Designing a minibinder for a Bitis gabonica metalloproteinase

A histidine of the zinc-binding motif is the landmark of this site, which lies in the peptidase M12B domain of the zinc metalloproteinase/disintegrin from Bitis gabonica. Every structure and outcome here reflects how a predictive model sees the interface, and none comes from the bench.

Target sequence: RHIELVIVADHGMVMKHNGDLTAVRTWLHQIGNNLNVMFADLNIRITMAGLEMWSEKDLIDIQSAASETLRLFGEWRERYLLNRRMHDNAQLLTTVNLDGDTVGLAYVGGMCDPKNSVGIVQDHSRIAREVAATMAHELGHNLGMAHDGNQCNCGANGCVMSEEIIERTSYQFSDCSKEEYRTFLDNHNPQRILNEP

Starting binder, 83 residues: MAERYRFKPAQQERRRAAQRAYRRLKGGDATPDDLRQELKKLILLYRRQGKLVLRDEDTVVTIEDLANMSEAELRKLLRDMAQ

The two are predicted to dock like this:
């Protein structure tokens, strides 16, 4: 199984790296590499279909209201990004502090939907694994996963779908997450991610 | 239906405090002593929550260490904490 992913770095990300687009690209690749480690248990390969960097200005009105930013990003992705680049999902990486202690937000079960196959992720850590775990969380929501409860088992690893961020040396999707993903596949049959050679 | 992923409250308190200090002091008017004073407040906040301030992943920064840090080192530490 494959997910063709575009990561979109907002203008704040470009400025955080002093306008150095190579540095931004390197950071995004580090995130992508960590995503593949976390998704291996699901037999999912994350393929970087593209990296979008808003070098001059943001192309949507990024707001501290996370739900509004997610909506605008989904509309922008559907209207503009899909026309330029074939992909299954897009994740916005932002420097903007989101309201309500929010580190990320995503539509549940939206994978492959033109407007809803999106998430937003705050670039909240200097450690690529930590940002990648947040992005994996939002991708997990897109794949139909809910937040883990206390009964969900991740072994010695941090649970990707935990309700609140946790810092660990490695992350794993729980048994609960794997079951919810299986149910999503059974109910939605998303041919784009199932049929890739 | 969108689902929200959250920071823990104590973590967010530390992040917001560091971000406020960074915004106040990034303009270039701040002296090294201004930076040390704000970093001292952050170290005390971290200590109150049972956390250590680290540089370079595993080196603890104490309040006493701040006196020996260059302006560039102080600014880097504050920027890193404010992420």
């Amino acid at each position: 199984r494959h997910i063709e992913l575009v990561i979109v770095a907002d203008h704040g990300m470009v400025m955080k790296h002093n306008g150095d687009l190579t540095a931004v690209r390197t950071w995004l690749h580090q995130i992508g590499n960590n995503l593949n480690v976390m998704f291996a248990d699901l037999n999912i390969r994350i393929t970087m279909a593209g990296l979008e960097m808003w070098s001059e200005k943001d192309l949507i009105d990024i707001q501290s209201a996370a739900s509004e930013t997610l909506r605008l990003f989904g509309e922008w992705r559907e209207r503009y990004l899909l026309n330029r680049r074939m992909h299954d999902n897009a994740q916005l990486l932002t420097t903007v502090n989101l309201d309500g202690d929010t580190v990320g937000l995503a539509y549940v079960g939206g994978m492959c939907d033109p407007k809803n196959s999106v998430g937003i992720v705050q670039d909240h850590s200097r450690i690529a694994r930590e940002v990648a775990a947040t992005m994996a969380h939002e991708l997990g929501h897109n794949l139909g996963m809910a937040h883990d409860g206390n009964q969900c088992n991740c072994g010695a690893n941090g649970c990707v779908m935990s309700e609140e961020i946790i810092e660990r040396t490695s992350y794993q999707f729980s048994d609960c997450s794997k079951e919810e993903y299986r149910t999503f596949l059974d109910n939605h049959n998303p041919q784009r991610i199932l049929n890739e050679p | 239906m969108a689902e929200r992923y959250r920071f823990k409250p104590a973590q967010q308190e530390r992040r917001r405090a560091a971000q406020r200090a960074y915004r106040r002091l990034k303009g270039g008017d701040a002296t090294p002593d201004d930076l040390r004073q704000e970093l001292k407040k952050l170290i005390l906040l971290y200590r109150r929550q049972g956390k250590l301030v680290l540089r370079d992943e595993d080196t603890v920064v104490t309040i006493e260490d701040l006196a020996n840090m260059s302006e560039a080192e102080l600014r880097k530490l504050l920027r890193d904490m404010a992420q």

The binder's N-terminal strand forms backbone hydrogen bonds with the target strand around Gly104, placing binder Tyr5 against that histidine, His137. Just beyond, binder Phe7 rests by target Val103, His124 and Ile165. The binder's first helix meets target Asn97 and Asp101, and its fourth passes target Arg126. Each candidate is compared with the parent sequence, meaning the best design up to that point.

The first candidate has tyrosine in place of Arg4, and predicted affinity is about unchanged. This strand position loses a hydrogen bond to target Thr102, still lies against Thr102 and Leu105, and gains a backbone hydrogen bond to His147. The trade appears even, and the parent keeps arginine.

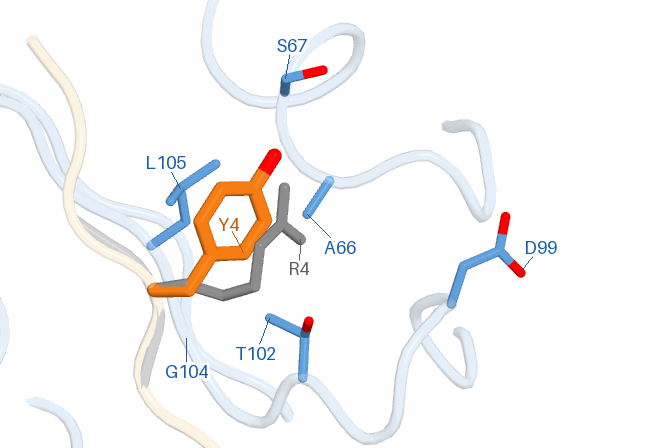
Tyrosine in place of Arg4, with the old side chain gray, the new one orange, and target residues including Thr102, Gly104 and Leu105 blue. The close-ups each come from a single predicted structure, whose polar contacts are dashed; the text goes by what most predictions agree on, which may be fewer bonds.

Leucine in place of Tyr5, together with phenylalanine in place of Arg23, gives a poorer predicted binder. Leucine retains the backbone hydrogen bonds but no longer presses against target Gly104. Position 23, in the first helix, has no lasting target contact either way. A less complete fit at position 5 is plausible, although the edits are not tested separately.

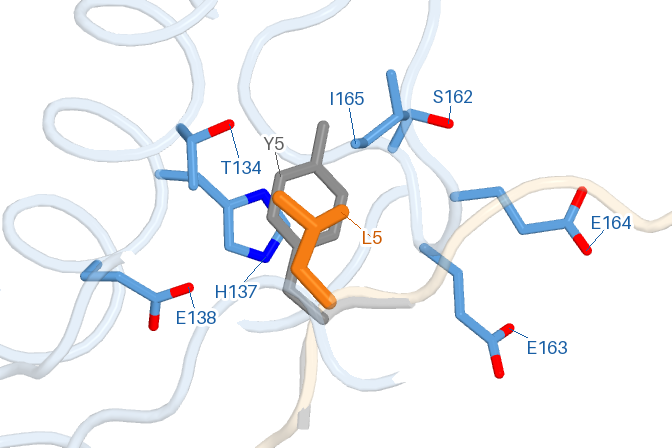
Leucine in place of Tyr5, near target Thr134, His137, Glu163 and Ile165.

With glutamine in place of Leu54 and glutamate in place of Lys76, predicted affinity is much higher. In the fourth helix, lysine holds a positive charge near target Arg126, whereas glutamate forms a salt bridge with it. Loop residue Gln54 only grazes target Ile127. Elsewhere, binder Glu57 gains a salt bridge to target Arg129, and binder Gln11 meets target Ile165 and Glu167. Turning repulsion into attraction is a likely contribution, but the result belongs to the pair. Both edits enter the parent sequence.

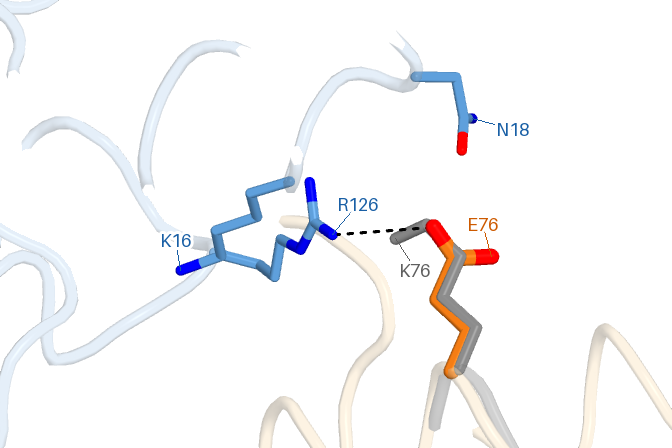
Glutamate in place of Lys76 near target Lys16, Asn18 and Arg126, with the old binder overlaid on the new pose.

Threonine in place of Lys8 is expected neither to help nor to hurt. In the loop after the strand, lysine just brushes target Glu164 and Ile165, while threonine settles against Glu164. The positive charge seems dispensable, but the edit is not carried forward.

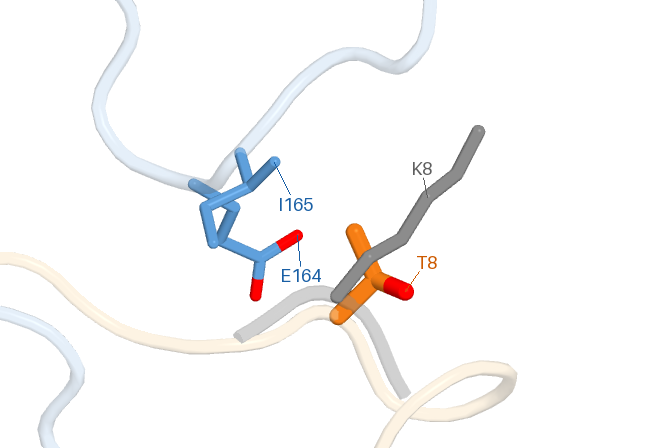
Threonine in place of Lys8, beside target Glu164 and Ile165.

A candidate with isoleucine in place of Lys8 is predicted to bind much worse. Isoleucine makes fuller contact with target Glu164 and Ile165 than lysine does, so the contacts do not explain the drop. Neither lost charge nor branching near the backbone is a sufficient reason, since threonine shares both.

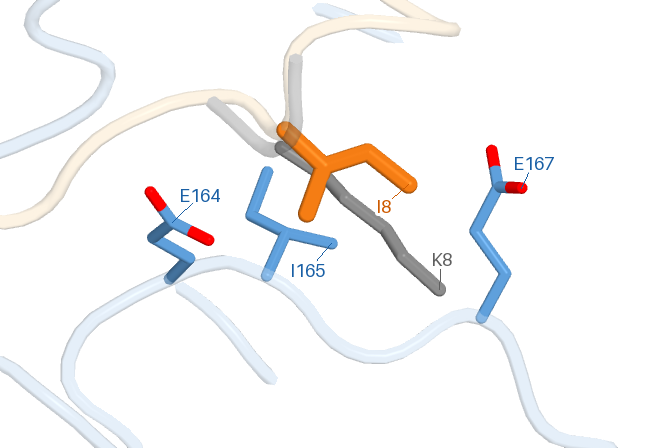
Isoleucine in place of Lys8, beside target Glu164, Ile165 and Glu167.

Tryptophan in place of Tyr5 is inferior by the score. The larger ring preserves the strand pairing and adds a hydrogen bond to the backbone of target Ser162. However, it loses the packing against Gly104, and binder Gln11 loses touch with target Ile165 and Glu167. Leucine gives up the same Gly104 contact, which suggests that shape matters here more than bulk.

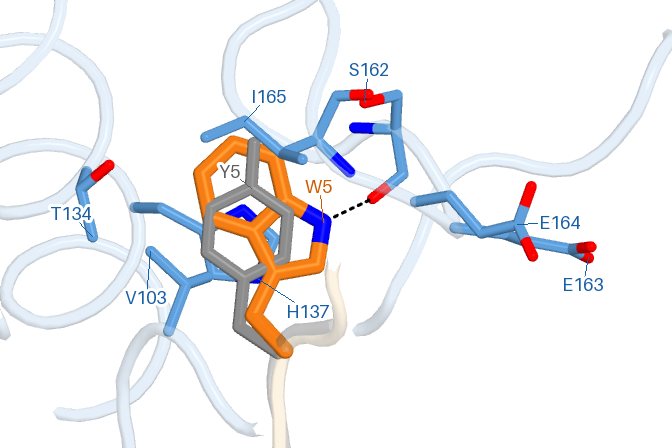
Tryptophan in place of Tyr5, among target Val103, His137, Ser162 and Ile165.

Predicted affinity is lower with leucine in place of Phe7. This loop residue keeps its backbone hydrogen bond to target Asp101 and still touches Asp101 and Val103, but no longer reaches Thr102, His124 or Ile165. The broad aromatic ring probably spans a patch that leucine cannot cover.

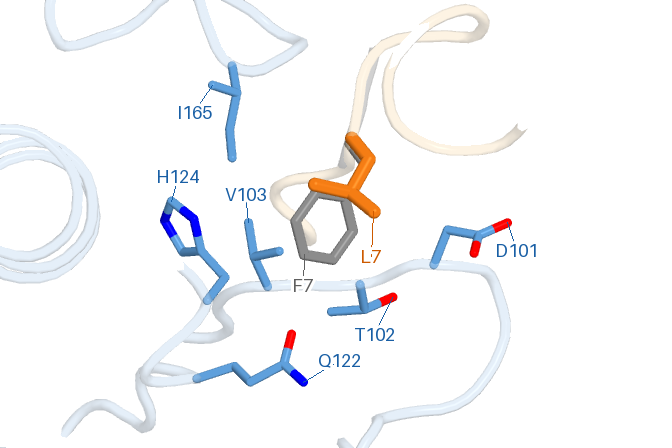
Leucine in place of Phe7, among target Asp101, Val103, His124 and Ile165.

Aspartate in place of Glu57 makes a far poorer predicted binder. From its binder loop, glutamate lies against target Ile127 and pairs with Arg129, while aspartate holds no stable contact. Target Arg126 also trades its salt bridge with binder Glu76 for one with binder Asp56. Since the charge is the same, the likely problem is reach: aspartate is shorter by one methylene group.

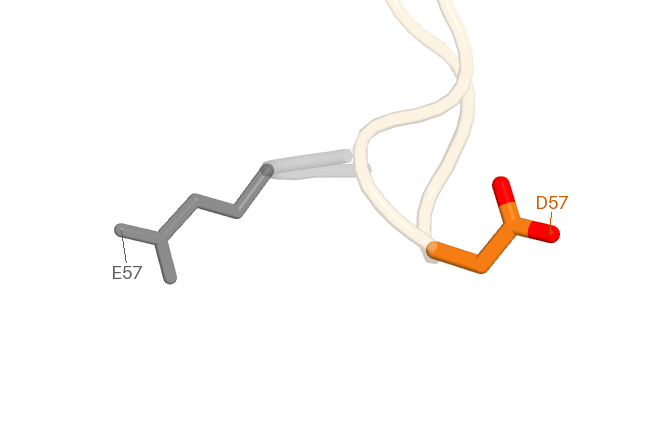
Aspartate in place of Glu57, with the old binder overlaid on the new pose and no target residue near enough to draw.

Combining glutamate in place of Phe7 with glutamine in place of Lys51 is expected to hurt greatly. The binder can no longer be placed reliably, so its new contacts are unknown. In the parent, Phe7 covers a partly nonpolar patch beside target Asp101, and loop residue Lys51 forms a salt bridge with target Glu167. Putting an acid on that patch and removing the lysine's charge could each be costly.

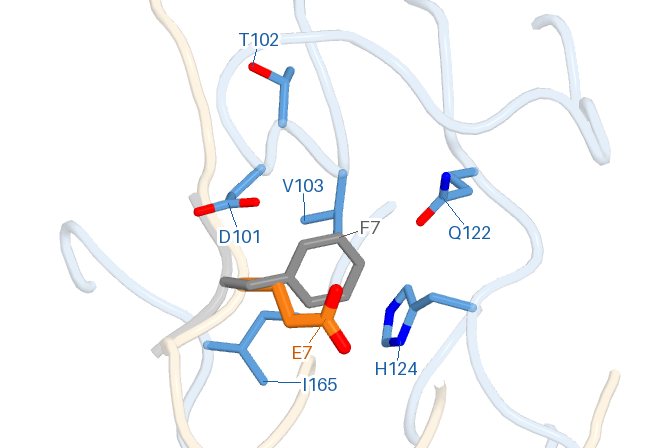
Glutamate in place of Phe7, with target Asp101, Val103, His124 and Ile165.

With lysine in place of Arg6, the candidate is predicted to bind about as well as the parent. Both residues make the same backbone hydrogen bond with target Ile165, an interaction that should not require arginine's particular side chain. The parent stays as it is.

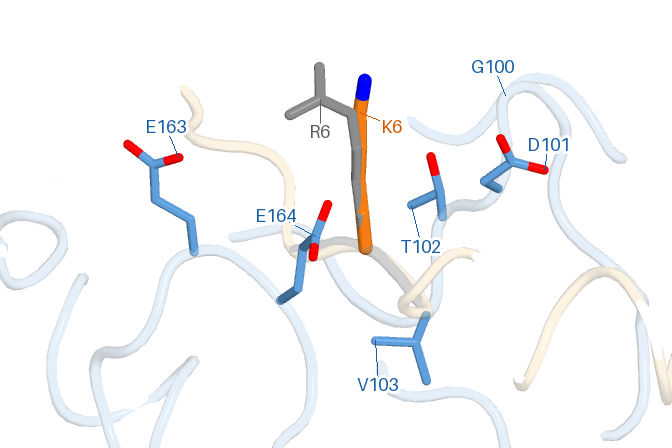
Lysine in place of Arg6, near target Gly100, Asp101, Glu163 and Glu164.

A candidate carrying aspartate in place of Glu57 and tyrosine in place of Asp80 is far inferior by the score. Position 57 again loses target Ile127 and Arg129. In the fourth helix, tyrosine leans on target Arg126 where aspartate makes a salt bridge. Asp57 alone already causes a large drop, so tyrosine's own effect cannot be judged.

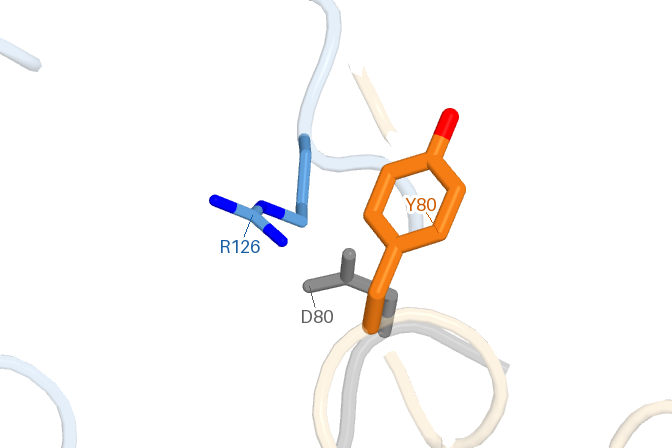
Tyrosine in place of Asp80 beside target Arg126, with the old binder overlaid on the new pose.

Glutamate in place of Ile63 yields a better predicted binder. Neither residue at this third-helix position makes sustained contact with the target. Elsewhere, binder Lys51 and Gln54 settle against target Glu167 and Ile127 respectively, and binder Arg55 gains a backbone hydrogen bond to target Arg126, although binder Glu76 loses its salt bridge there. The benefit seems indirect, perhaps through a shift in the binder loop. The edit joins the parent sequence.

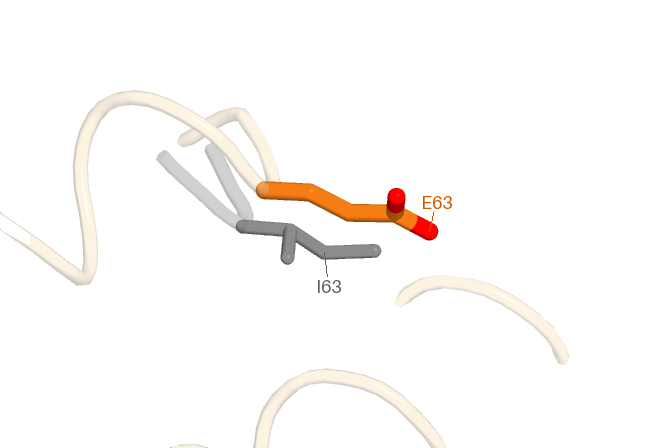
Glutamate in place of Ile63, with no target residue near enough to draw.

Isoleucine in place of Glu76 is expected to hurt. Glutamate by now only skims target Asn18 and Arg126, and isoleucine has no regular partner. Binder Leu77 also loses contact with Arg126, and binder Asp80 loses a salt bridge to target Lys16. An acid may suit this positive neighborhood even without a persistent salt bridge of its own.

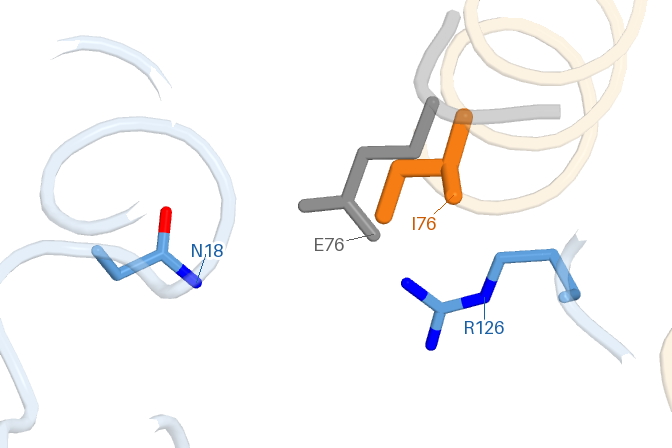
Isoleucine in place of Glu76, near target Asn18 and Arg126.

For asparagine in place of Glu3 plus asparagine in place of Tyr5, predicted affinity is much lower. Strand position 3 keeps its contacts with target Ala106, Val108 and His141. Position 5 keeps its backbone bonds and its contact with target Gly104, but loses Thr134, Glu163, Glu164 and Ile165. That points to an underfilled pocket, though losing the charge at position 3 may also matter.

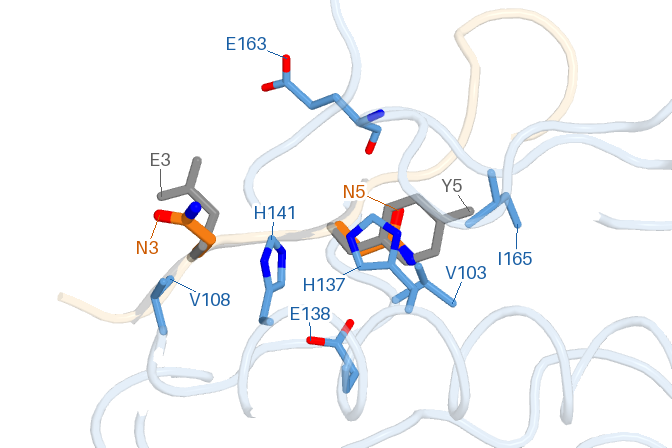
Asparagine in place of both Glu3 and Tyr5, with target Val103, Val108, His137 and His141.

Asparagine in place of Glu3, paired with tryptophan in place of Arg6, gives a candidate predicted to bind far worse. No dependable arrangement of the complex emerges. The parent's Arg6 hydrogen bonds to the backbone at target Gly100 and Ile165, and a bulky ring might disturb that fit, but neither edit is isolated.

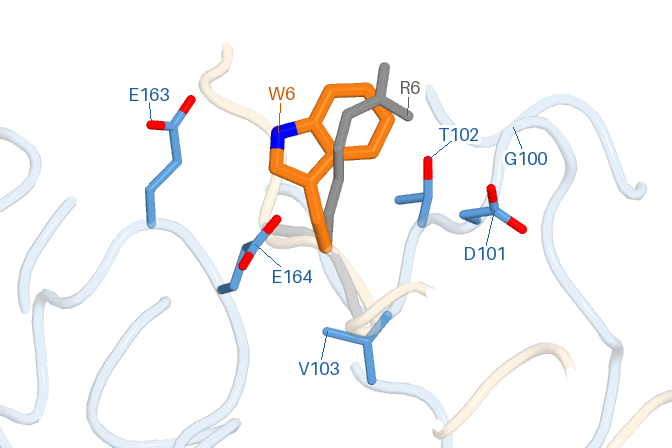
Tryptophan in place of Arg6, with target Gly100, Asp101, Glu163 and Glu164.

With isoleucine in place of Lys8 and tyrosine in place of Arg16, the candidate is a much poorer predicted binder. Its position on the target is too uncertain to read contacts from. In the parent, Lys8 rests on target Glu164, and Arg16 in the first helix forms a salt bridge with target Asp101. Tyrosine cannot supply that charge, but Ile8 alone is very damaging in an earlier parent and might suffice here.

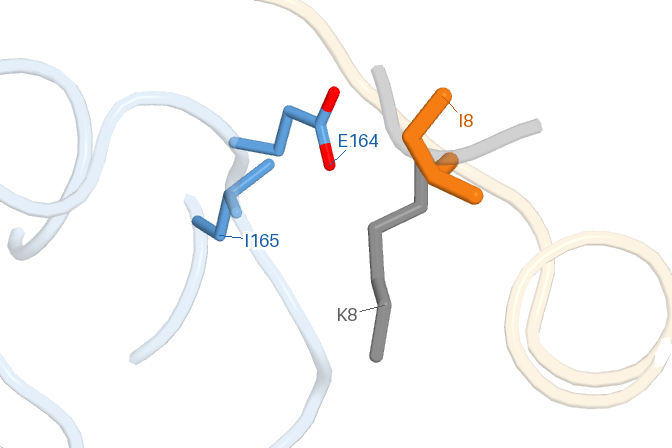
Isoleucine in place of Lys8, with target Glu164 and Ile165.

Aspartate in place of Glu57, now in the parent containing Glu63, again leaves predicted affinity much lower. The contacts with target Ile127 and Arg129 disappear, and binder Gln11 and Lys51 lose their packing against target Glu167. The same result in a different parent strengthens the inference that length matters.

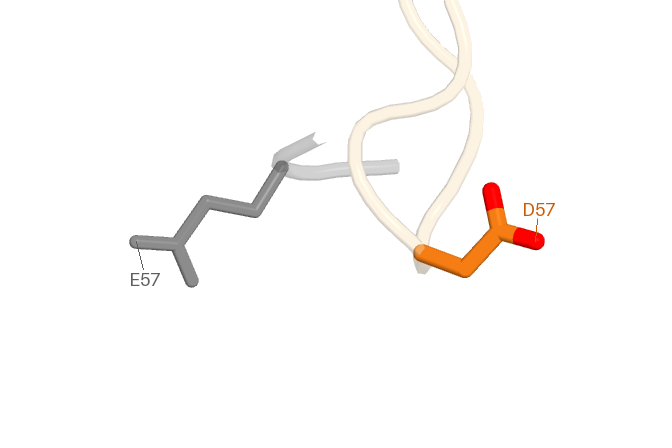
Aspartate in place of Glu57, with the old binder superimposed on the new pose and no target residue close enough to show.

The best design overall carries glutamine in place of Leu54, glutamate in place of Ile63 and glutamate in place of Lys76. It is predicted to bind far better than the starting binder, and its interface is modelled with confidence.

Final sequence: MAERYRFKPAQQERRRAAQRAYRRLKGGDATPDDLRQELKKLILLYRRQGKLVQRDEDTVVTEEDLANMSEAELRELLRDMAQ

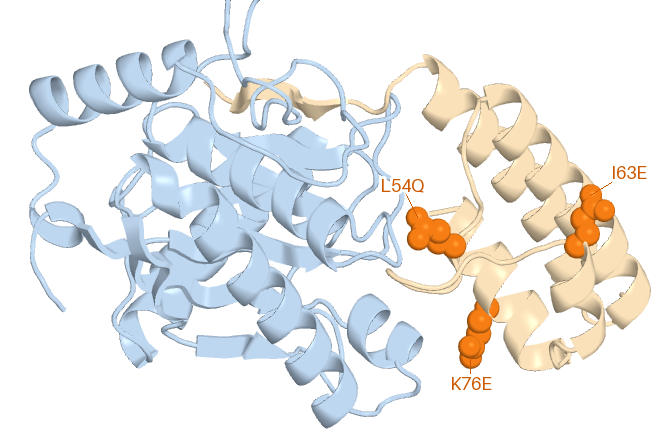
The whole final complex, with the target pale blue, the binder pale orange and the side chains that differ from the start as orange spheres.

For this target, the predictions favor a binder strand paired along the cleft, with tyrosine at position 5 against target His137 and phenylalanine at position 7 reaching target His124 and Ile165. Every candidate that replaces either ring has lower predicted affinity. There is more freedom nearby, where position 4 accepts tyrosine, position 6 lysine and position 8 threonine.

Around the cleft, the predictions favor complementary charges with enough reach. Binder position 57 calls for glutamate to meet target Arg129, and acids at 76 and 80 face the positive patch of target Lys16 and Arg126. The best design also pairs binder Arg14 and Lys51 with target Glu167, and binder Arg16 with target Asp101, although none of these is tested alone. Glutamate at binder position 63 is expected to help from outside the interface. The choices to avoid are aspartate at 57, isoleucine at 8 or 76, and probably a positive charge next to target Arg126.